Designing a minibinder against a DUF3237 domain-containing protein

Our target is a DUF3237 domain-containing protein from Oscillospiraceae: MTELIVTINVTTYDAYMFDSENSRVVMIPFSGVAEGNYFAGKTIADGIDTQITAGGSFTLSARYMLEGTDRSGEKCRLFIENNGTSLDNCVPKIYTDSKELAFLESARLTADVECVANGVVVRIYMHS

Our starting design is a minibinder of 64 residues: MKTLSEVLSPEEREELAQEYADQFNEQGIEATPEEIEELMKEVKYVPGNESYYLFQFQILLRRR

Predicted complex (target, then binder):
Amino acid sequence: MTELIVTINVTTYDAYMFDSENSRVVMIPFSGVAEGNYFAGKTIADGIDTQITAGGSFTLSARYMLEGTDRSGEKCRLFIENNGTSLDNCVPKIYTDSKELAFLESARLTADVECVANGVVVRIYMHS
Amino acid sequence: MKTLSEVLSPEEREELAQEYADQFNEQGIEATPEEIEELMKEVKYVPGNESYYLFQFQILLRRR
Repeated sequence: MTELIVTINVTTYDAYMFDSENSRVVMIPFSGVAEGNYFAGKTIADGIDTQITAGGSFTLSARYMLEGTDRSGEKCRLFIENNGTSLDNCVPKIYTDSKELAFLESARLTADVECVANGVVVRIYMHS
Repeated sequence: MKTLSEVLSPEEREELAQEYADQFNEQGIEATPEEIEELMKEVKYVPGNESYYLFQFQILLRRR
């Protein structure tokens, strides 16, 4: 079974990057607005997506914290670390101070990342 | 590291540049095939990773 947990509308800002002899490093600051049945909120500071291309391979790692409300209406925070080797093959990990959402810390999660004009749309799914 | 421009033939560059430009314009991101083909000189080659290229072009287009 696959269930959509949250949709995050991400606005990306200007990327910072450099090339070395064997790699390219890209750092992308972003903000986001999350919506869904389980949680709604927005980033409390810019998140950072770090992308590294080296040796014919690619990785991304995005870290960000959101504040909003859980399904019970209680204020809470999520910290999300999303890692992948492609945009459609990401494995997020979620930490939270919400009792209602605590199950997400041990859940089997995936994410997809869709390019849009001002950034990306991230969809996080739970598998059971 | 090799770029996408270096690994593609002239015909492949032209065809893919048109395909990416069409896709971006459909999503509301302004791009011409000529712009995409020029950016292929900056995009690093990562074999077998199609979703990576779309995002790399998006990043580079926004710097313009």

The site spans several of the target's strands and adjoining loops, mixing nonpolar residues such as Met17, Ile28, Leu87 and Cys115 with polar ones such as Asp19, Arg24 and Gln51. The binder meets it mainly with its third helix and the preceding loop. Every structure and outcome here comes from computation, not experiment. Each candidate makes replacements in the best binder so far, the incumbent.

We begin with Glu42→Arg/Phe55→Val. In the second helix, Glu42 hydrogen-bonds through its backbone to target Arg24; in the third, Phe55 sits among target Ile28, Gln51, Leu87, Cys115 and Val120. What this pair does to predicted binding is weaken it greatly. No reliable bound arrangement emerges. Valine may be too short for that hollow, or arginine may repel target Arg24.

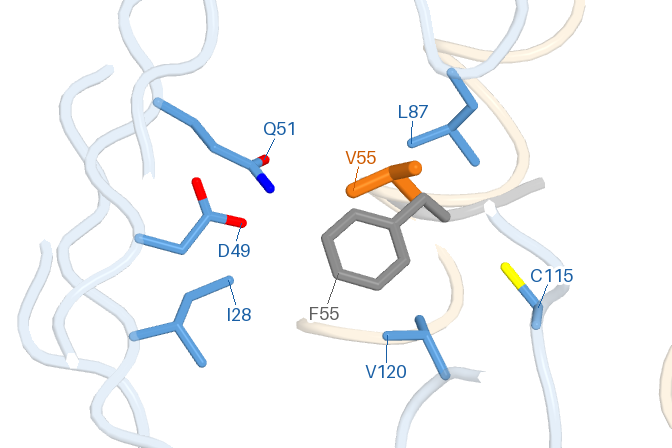
Binder Phe55→Val, with the old side chain gray, the new one orange, and target residues including Ile28, Gln51 and Leu87 blue. Throughout, dashed lines are the polar contacts of just the one model drawn; a bond that most other predictions lack is treated as absent in the text.

Glu42→Leu/Pro47→Leu changes the same partner of target Arg24, plus a loop proline resting on target Gly56. This variant is predicted to engage the target far less strongly than the incumbent does. Its placement is uncertain; losing the rigid proline might loosen the loop.

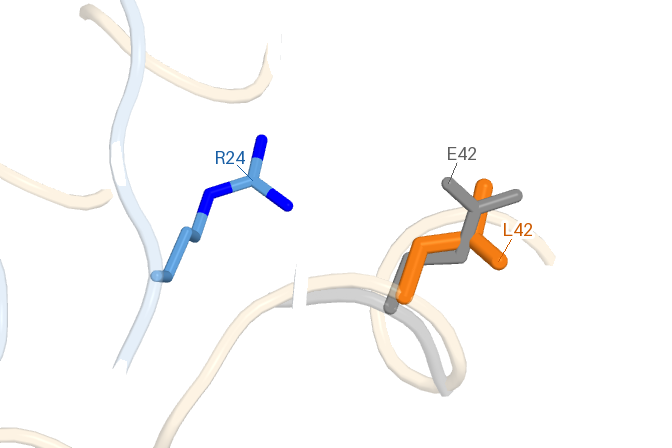
Binder Glu42→Leu beside target Arg24.

Consider Lys44→Asp/Arg62→Gln. The loop lysine forms a salt bridge with target Asp19, and the third-helix arginine hydrogen-bonds to target Thr12 and Asn118. In this variant, modelled recognition of the target is far poorer. There is no dependable complex to inspect, but aspartate plausibly repels target Asp19, and glutamine lacks arginine's reach.

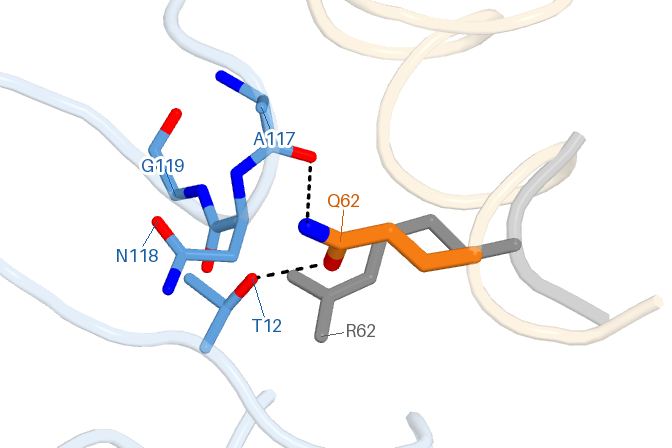
Binder Arg62→Gln with target Thr12 and Asn118.

Leu54→Met/Phe55→Tyr/Leu60→Glu/Arg63→Ala alters the third helix, where Leu54 touches target Cys115, Phe55 fills the hollow, and Leu60 and Arg63 meet target Met17. The computed effect is to weaken binding sharply. The binder finds no convincing position, perhaps because polar groups now face nonpolar surfaces.

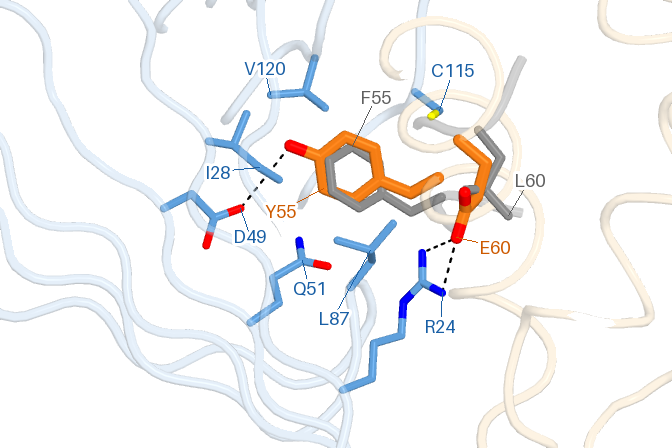
Binder Phe55→Tyr/Leu60→Glu with target Arg24, Ile28 and Leu87.

Gln56→His replaces a third-helix residue that hydrogen-bonds to target Gln51. This candidate is expected to engage the target much more weakly than the incumbent. With no trustworthy geometry, we can only suggest that a rigid ring fits badly where flexible glutamine sits.

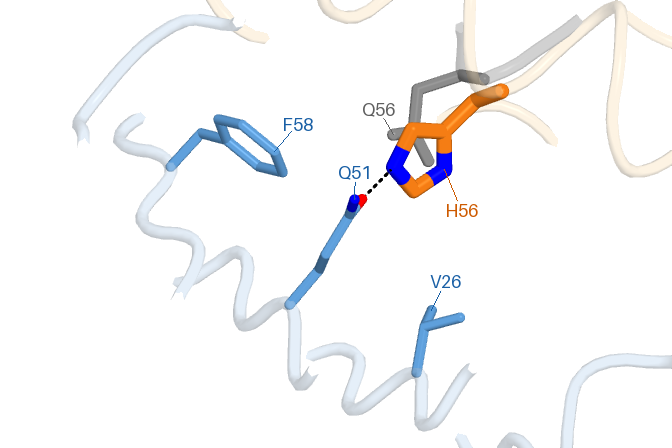
Binder Gln56→His with target Val26, Gln51 and Phe58.

Still working from the starting design, Phe55→Met exchanges the ring in the hollow by target Ile28 and Leu87. Here predicted recognition is better, and the candidate becomes the incumbent. Methionine keeps only target Leu87 and Cys115 as partners, while binder Tyr52 picks up target Thr53. A flexible chain may let the helix settle more comfortably, even though it touches less.

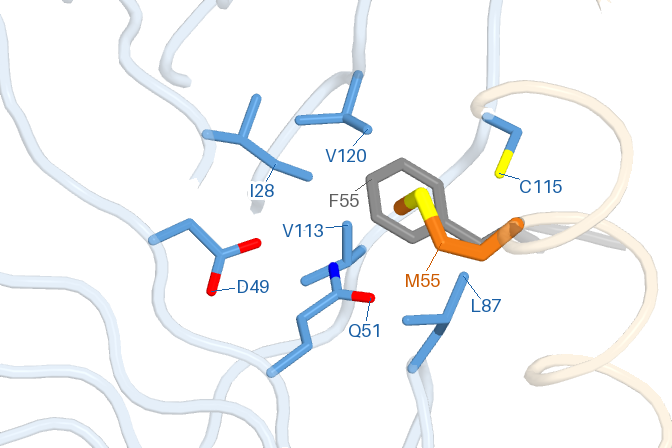
Binder Phe55→Met with target Ile28, Leu87 and Cys115.

Take Ser51→Trp/Tyr52→Leu/Ile59→Leu/Leu60→Met, all in the third helix. The serine hydrogen-bonds to target Leu87's backbone, the tyrosine lies against target Thr53 and Phe58, and the others touch target Ile28 and Met17 respectively. What these do to modelled binding is weaken it severely. No clear binding mode appears; tryptophan may be too bulky, though any of the four could contribute.

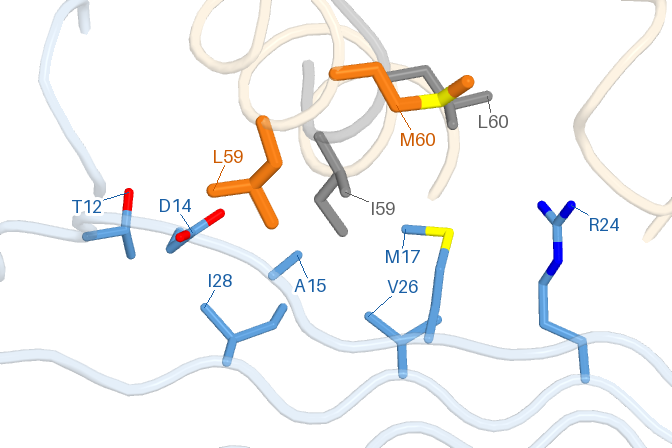
Binder Ile59→Leu/Leu60→Met with target Met17, Val26 and Ile28.

In Tyr45→Trp/Met55→Leu/Gln56→Lys/Leu60→Ile, the original loop tyrosine grazes target Gly56, while the helical residues meet target Leu87, Gln51 and Met17 respectively. The variant is computed to engage far less strongly than the incumbent. It cannot be placed with confidence. Branched side chains may fit poorly, or lysine may sit uneasily near target Arg24.

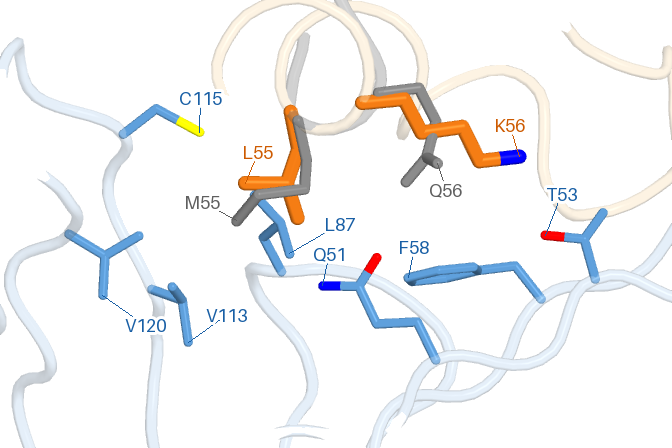
Binder Met55→Leu/Gln56→Lys, overlaid on the earlier design's pose, with target Gln51 and Leu87.

Lys44→Tyr replaces the lysine that pairs with target Asp19 and lies against target Arg24 and Thr53. Recognition is predicted to improve, so we carry Tyr44 forward. It hydrogen-bonds to target Asp19 and rests against both that residue and Arg24, while binder Gln27 gains a hydrogen bond to target Cys115's backbone. Tyrosine probably satisfies the aspartate without putting a positive charge beside the arginine.

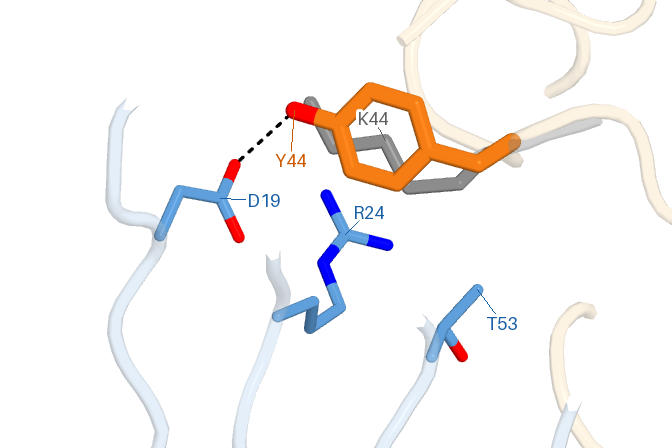
Binder Lys44→Tyr with target Asp19, Arg24 and Thr53.

Now consider Leu16→Ala/Leu54→Glu/Gln58→Phe/Arg63→Lys. Leu16, in the first helix, has no lasting target contact. Leu54 and Gln58 touch target Cys115, Gln58 also hydrogen-bonds to the backbone of target Val116 and Gly119, and Arg63 meets target Met17. What this set does to predicted binding is strengthen it, and all four are kept.

The new ring lies across target Cys115, Val116 and Gly119. Binder Glu54 still touches target Cys115, Lys63 adds a hydrogen bond to target Ala15's backbone, and binder Gln56 loses its bond to target Gln51. Broader packing may outweigh the lost bonds, but no single replacement can take the credit.

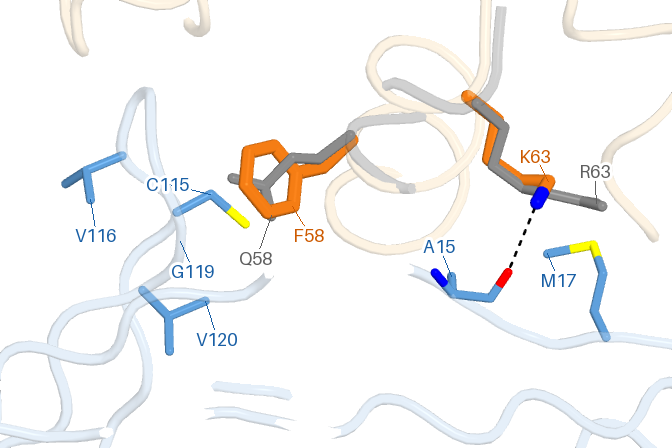
Binder Gln58→Phe/Arg63→Lys with target Ala15, Met17, Cys115 and Val116.

Val46→Asp/Pro47→Gly/Met55→Phe/Lys63→Asn changes two loop residues by target Gly56, the methionine now against target Gln51 and Leu87, and the lysine at target Ala15 and Met17. This variant is predicted to engage much less strongly than the incumbent. Phenylalanine regains its original partners, but aspartate only brushes the target and glycine makes no stable contact. A slacker loop and the returning ring could both cost.

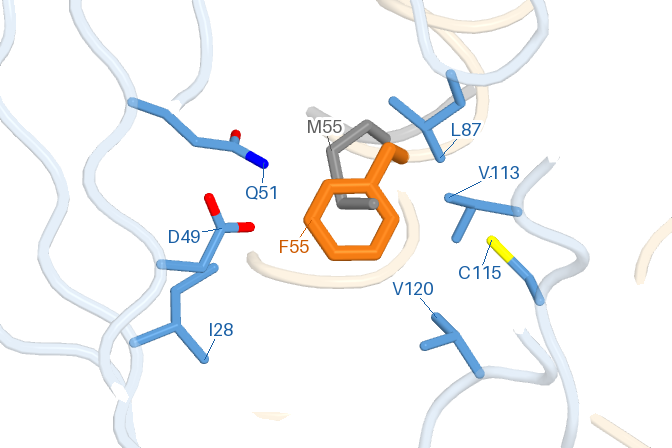
Binder Met55→Phe with target Ile28, Gln51 and Leu87.

Val46→Asp alone replaces the valine lying against target Gly56 and Ser57. Computed recognition is far poorer. Aspartate merely skims target Gly56 and Phe58, and new contacts along the binder's third helix do not compensate. This spot apparently suits a nonpolar side chain better than a charge that prefers water.

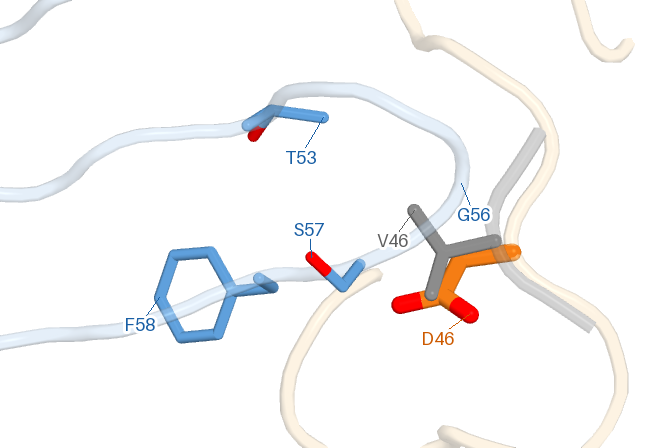
Binder Val46→Asp with target Gly56, Ser57 and Phe58.

Tyr44→Thr/Phe58→Val exchanges two binder rings, one at target Asp19 and Arg24, the other across target Cys115, Val116 and Gly119. The predicted effect is to weaken binding greatly. Threonine touches only target Thr53, and valine only target Cys115. Both seem too short to cover what the rings do.

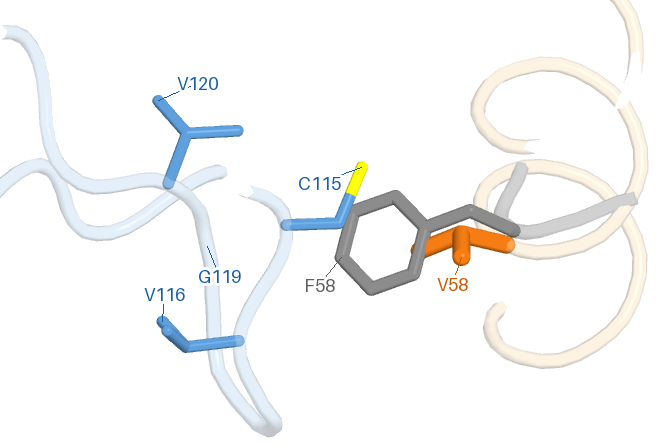
Binder Phe58→Val with target Cys115, Val116 and Gly119.

In Asn49→Gln/Glu54→Asp/Gln56→Ile/Phe58→Asn, the original loop asparagine hydrogen-bonds to target Thr85's backbone, the glutamate and ring touch target Cys115, and the glutamine sits loosely by target Gln51. The candidate is expected to engage far more weakly than the incumbent. Its bound structure is unresolved, so contacts cannot tell us why.

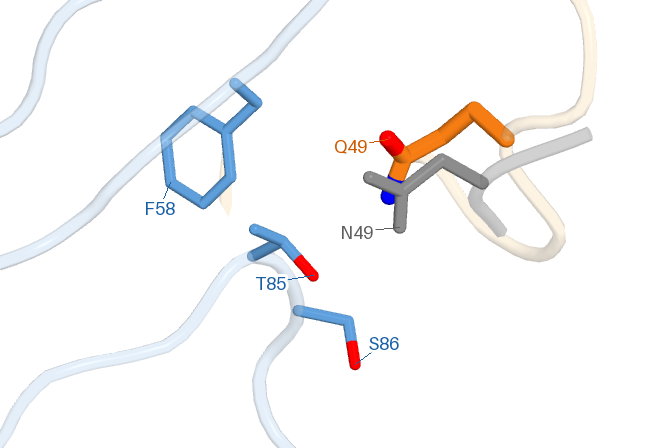
Binder Asn49→Gln, overlaid on the earlier design's pose, with target Thr85 and Ser86.

Met55→Asp changes the residue against target Gln51 and Leu87. In this variant, modelled recognition is much poorer. Aspartate hydrogen-bonds to target Gln51 and still touches Leu87, but elsewhere the binder loses contacts with target Ala15, Met17 and Cys115. Burying a charge in a largely nonpolar hollow probably costs more than the bond repays.

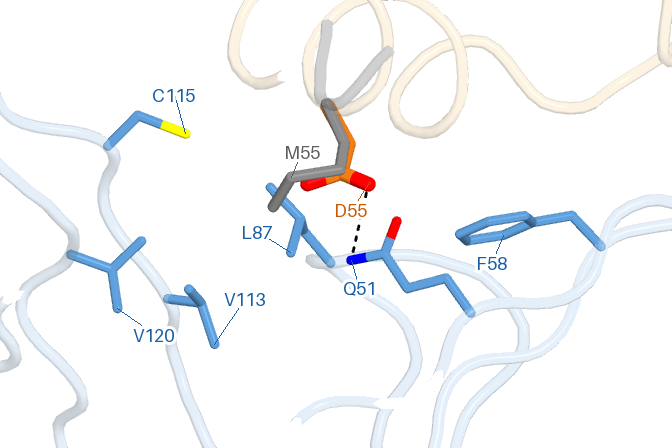
Binder Met55→Asp with target Gln51, Leu87 and Cys115.

Tyr52→Leu replaces the ring against target Thr53 and Phe58. What it does to computed binding is weaken it sharply. Leucine retains only target Phe58, while binder Val46 leaves target Gly56 and binder Leu60 leaves target Met17. The ring may help seat both loop and helix.

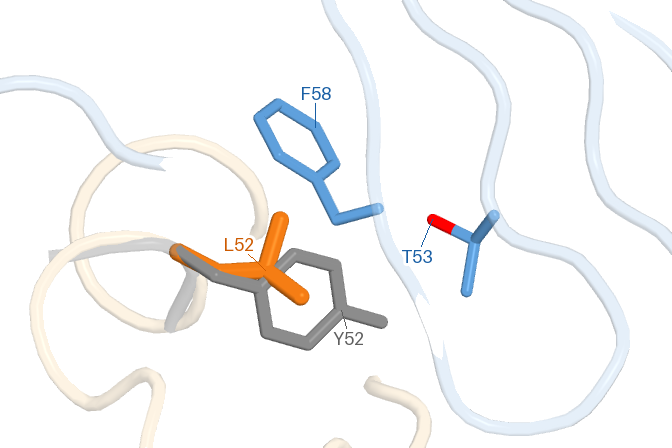
Binder Tyr52→Leu with target Thr53 and Phe58.

Phe58→Tyr/Leu60→Tyr changes the binder ring over target Cys115, Val116 and Gly119, and the leucine on target Met17. This variant is predicted to engage more strongly than the incumbent, and takes its place. Both tyrosines preserve that packing. Tyr58 adds hydrogen bonds to the backbone of target Val116 and Gly119, Tyr60 bonds to target Arg24, and binder Gln56 regains target Gln51. Combining packing with hydrogen bonding likely helps, though we cannot separate the two replacements.

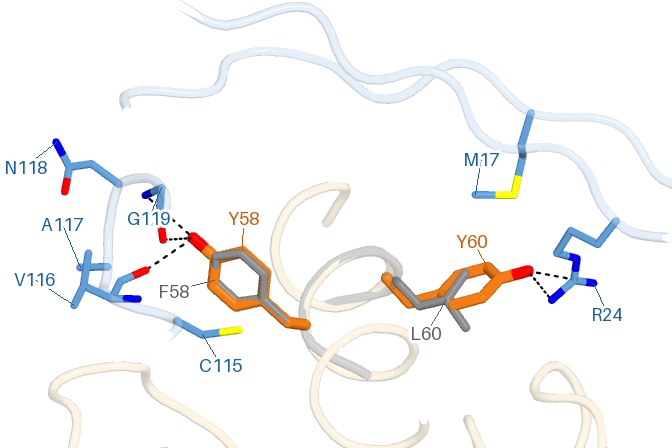
Binder Phe58→Tyr/Leu60→Tyr with target Met17, Arg24, Val116 and Gly119.

Tyr52→Val revisits the ring on target Thr53 and Phe58. Predicted recognition is far poorer, and the incumbent stays. Valine reaches only target Phe58 and, despite some new packing elsewhere, binder Ser51 loses its hold on target Leu87. As with leucine, a smaller aliphatic group seems unable to stand in for tyrosine.

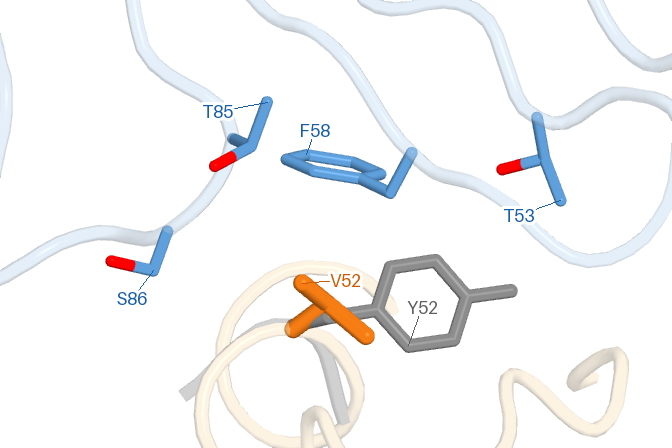
Binder Tyr52→Val with target Thr53 and Phe58.

The best design therefore carries Leu16→Ala/Lys44→Tyr/Leu54→Glu/Phe55→Met/Gln58→Tyr/Leu60→Tyr/Arg63→Lys. Its interface is confidently modelled, and its predicted binding is far better than the starting design's.

Here is its sequence: MKTLSEVLSPEEREEAAQEYADQFNEQGIEATPEEIEELMKEVYYVPGNESYYEMQFYIYLRKR

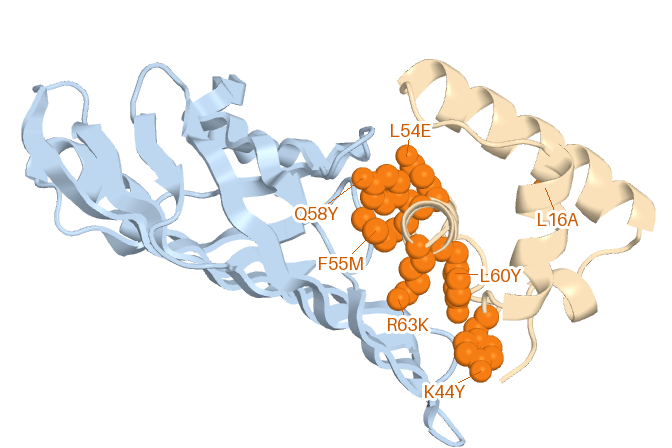
The final complex, with the target pale blue, the binder pale orange, and side chains that differ from the start as orange spheres.

So what does this target want? The predictions favor tyrosine at binder position 44, beside the target's oppositely charged Asp19 and Arg24, and flexible, nonpolar methionine at 55, against target Leu87. They also favor keeping binder Val46 against target Gly56 and Ser57, Tyr52 across target Thr53 and Phe58, and Gln56 near target Gln51. Single replacements support each of these choices. Tyrosines at binder positions 58 and 60, which both pack and hydrogen-bond, are favored as a pair.

The predictions disfavor aspartate at binder positions 46 and 55, histidine at 56, and smaller aliphatic residues at 52. Shrinking the rings at 44 and 58 together also fares badly. And extra contacts alone are a poor guide: at 55, the side chain that touches less of the target is the one predicted to bind better.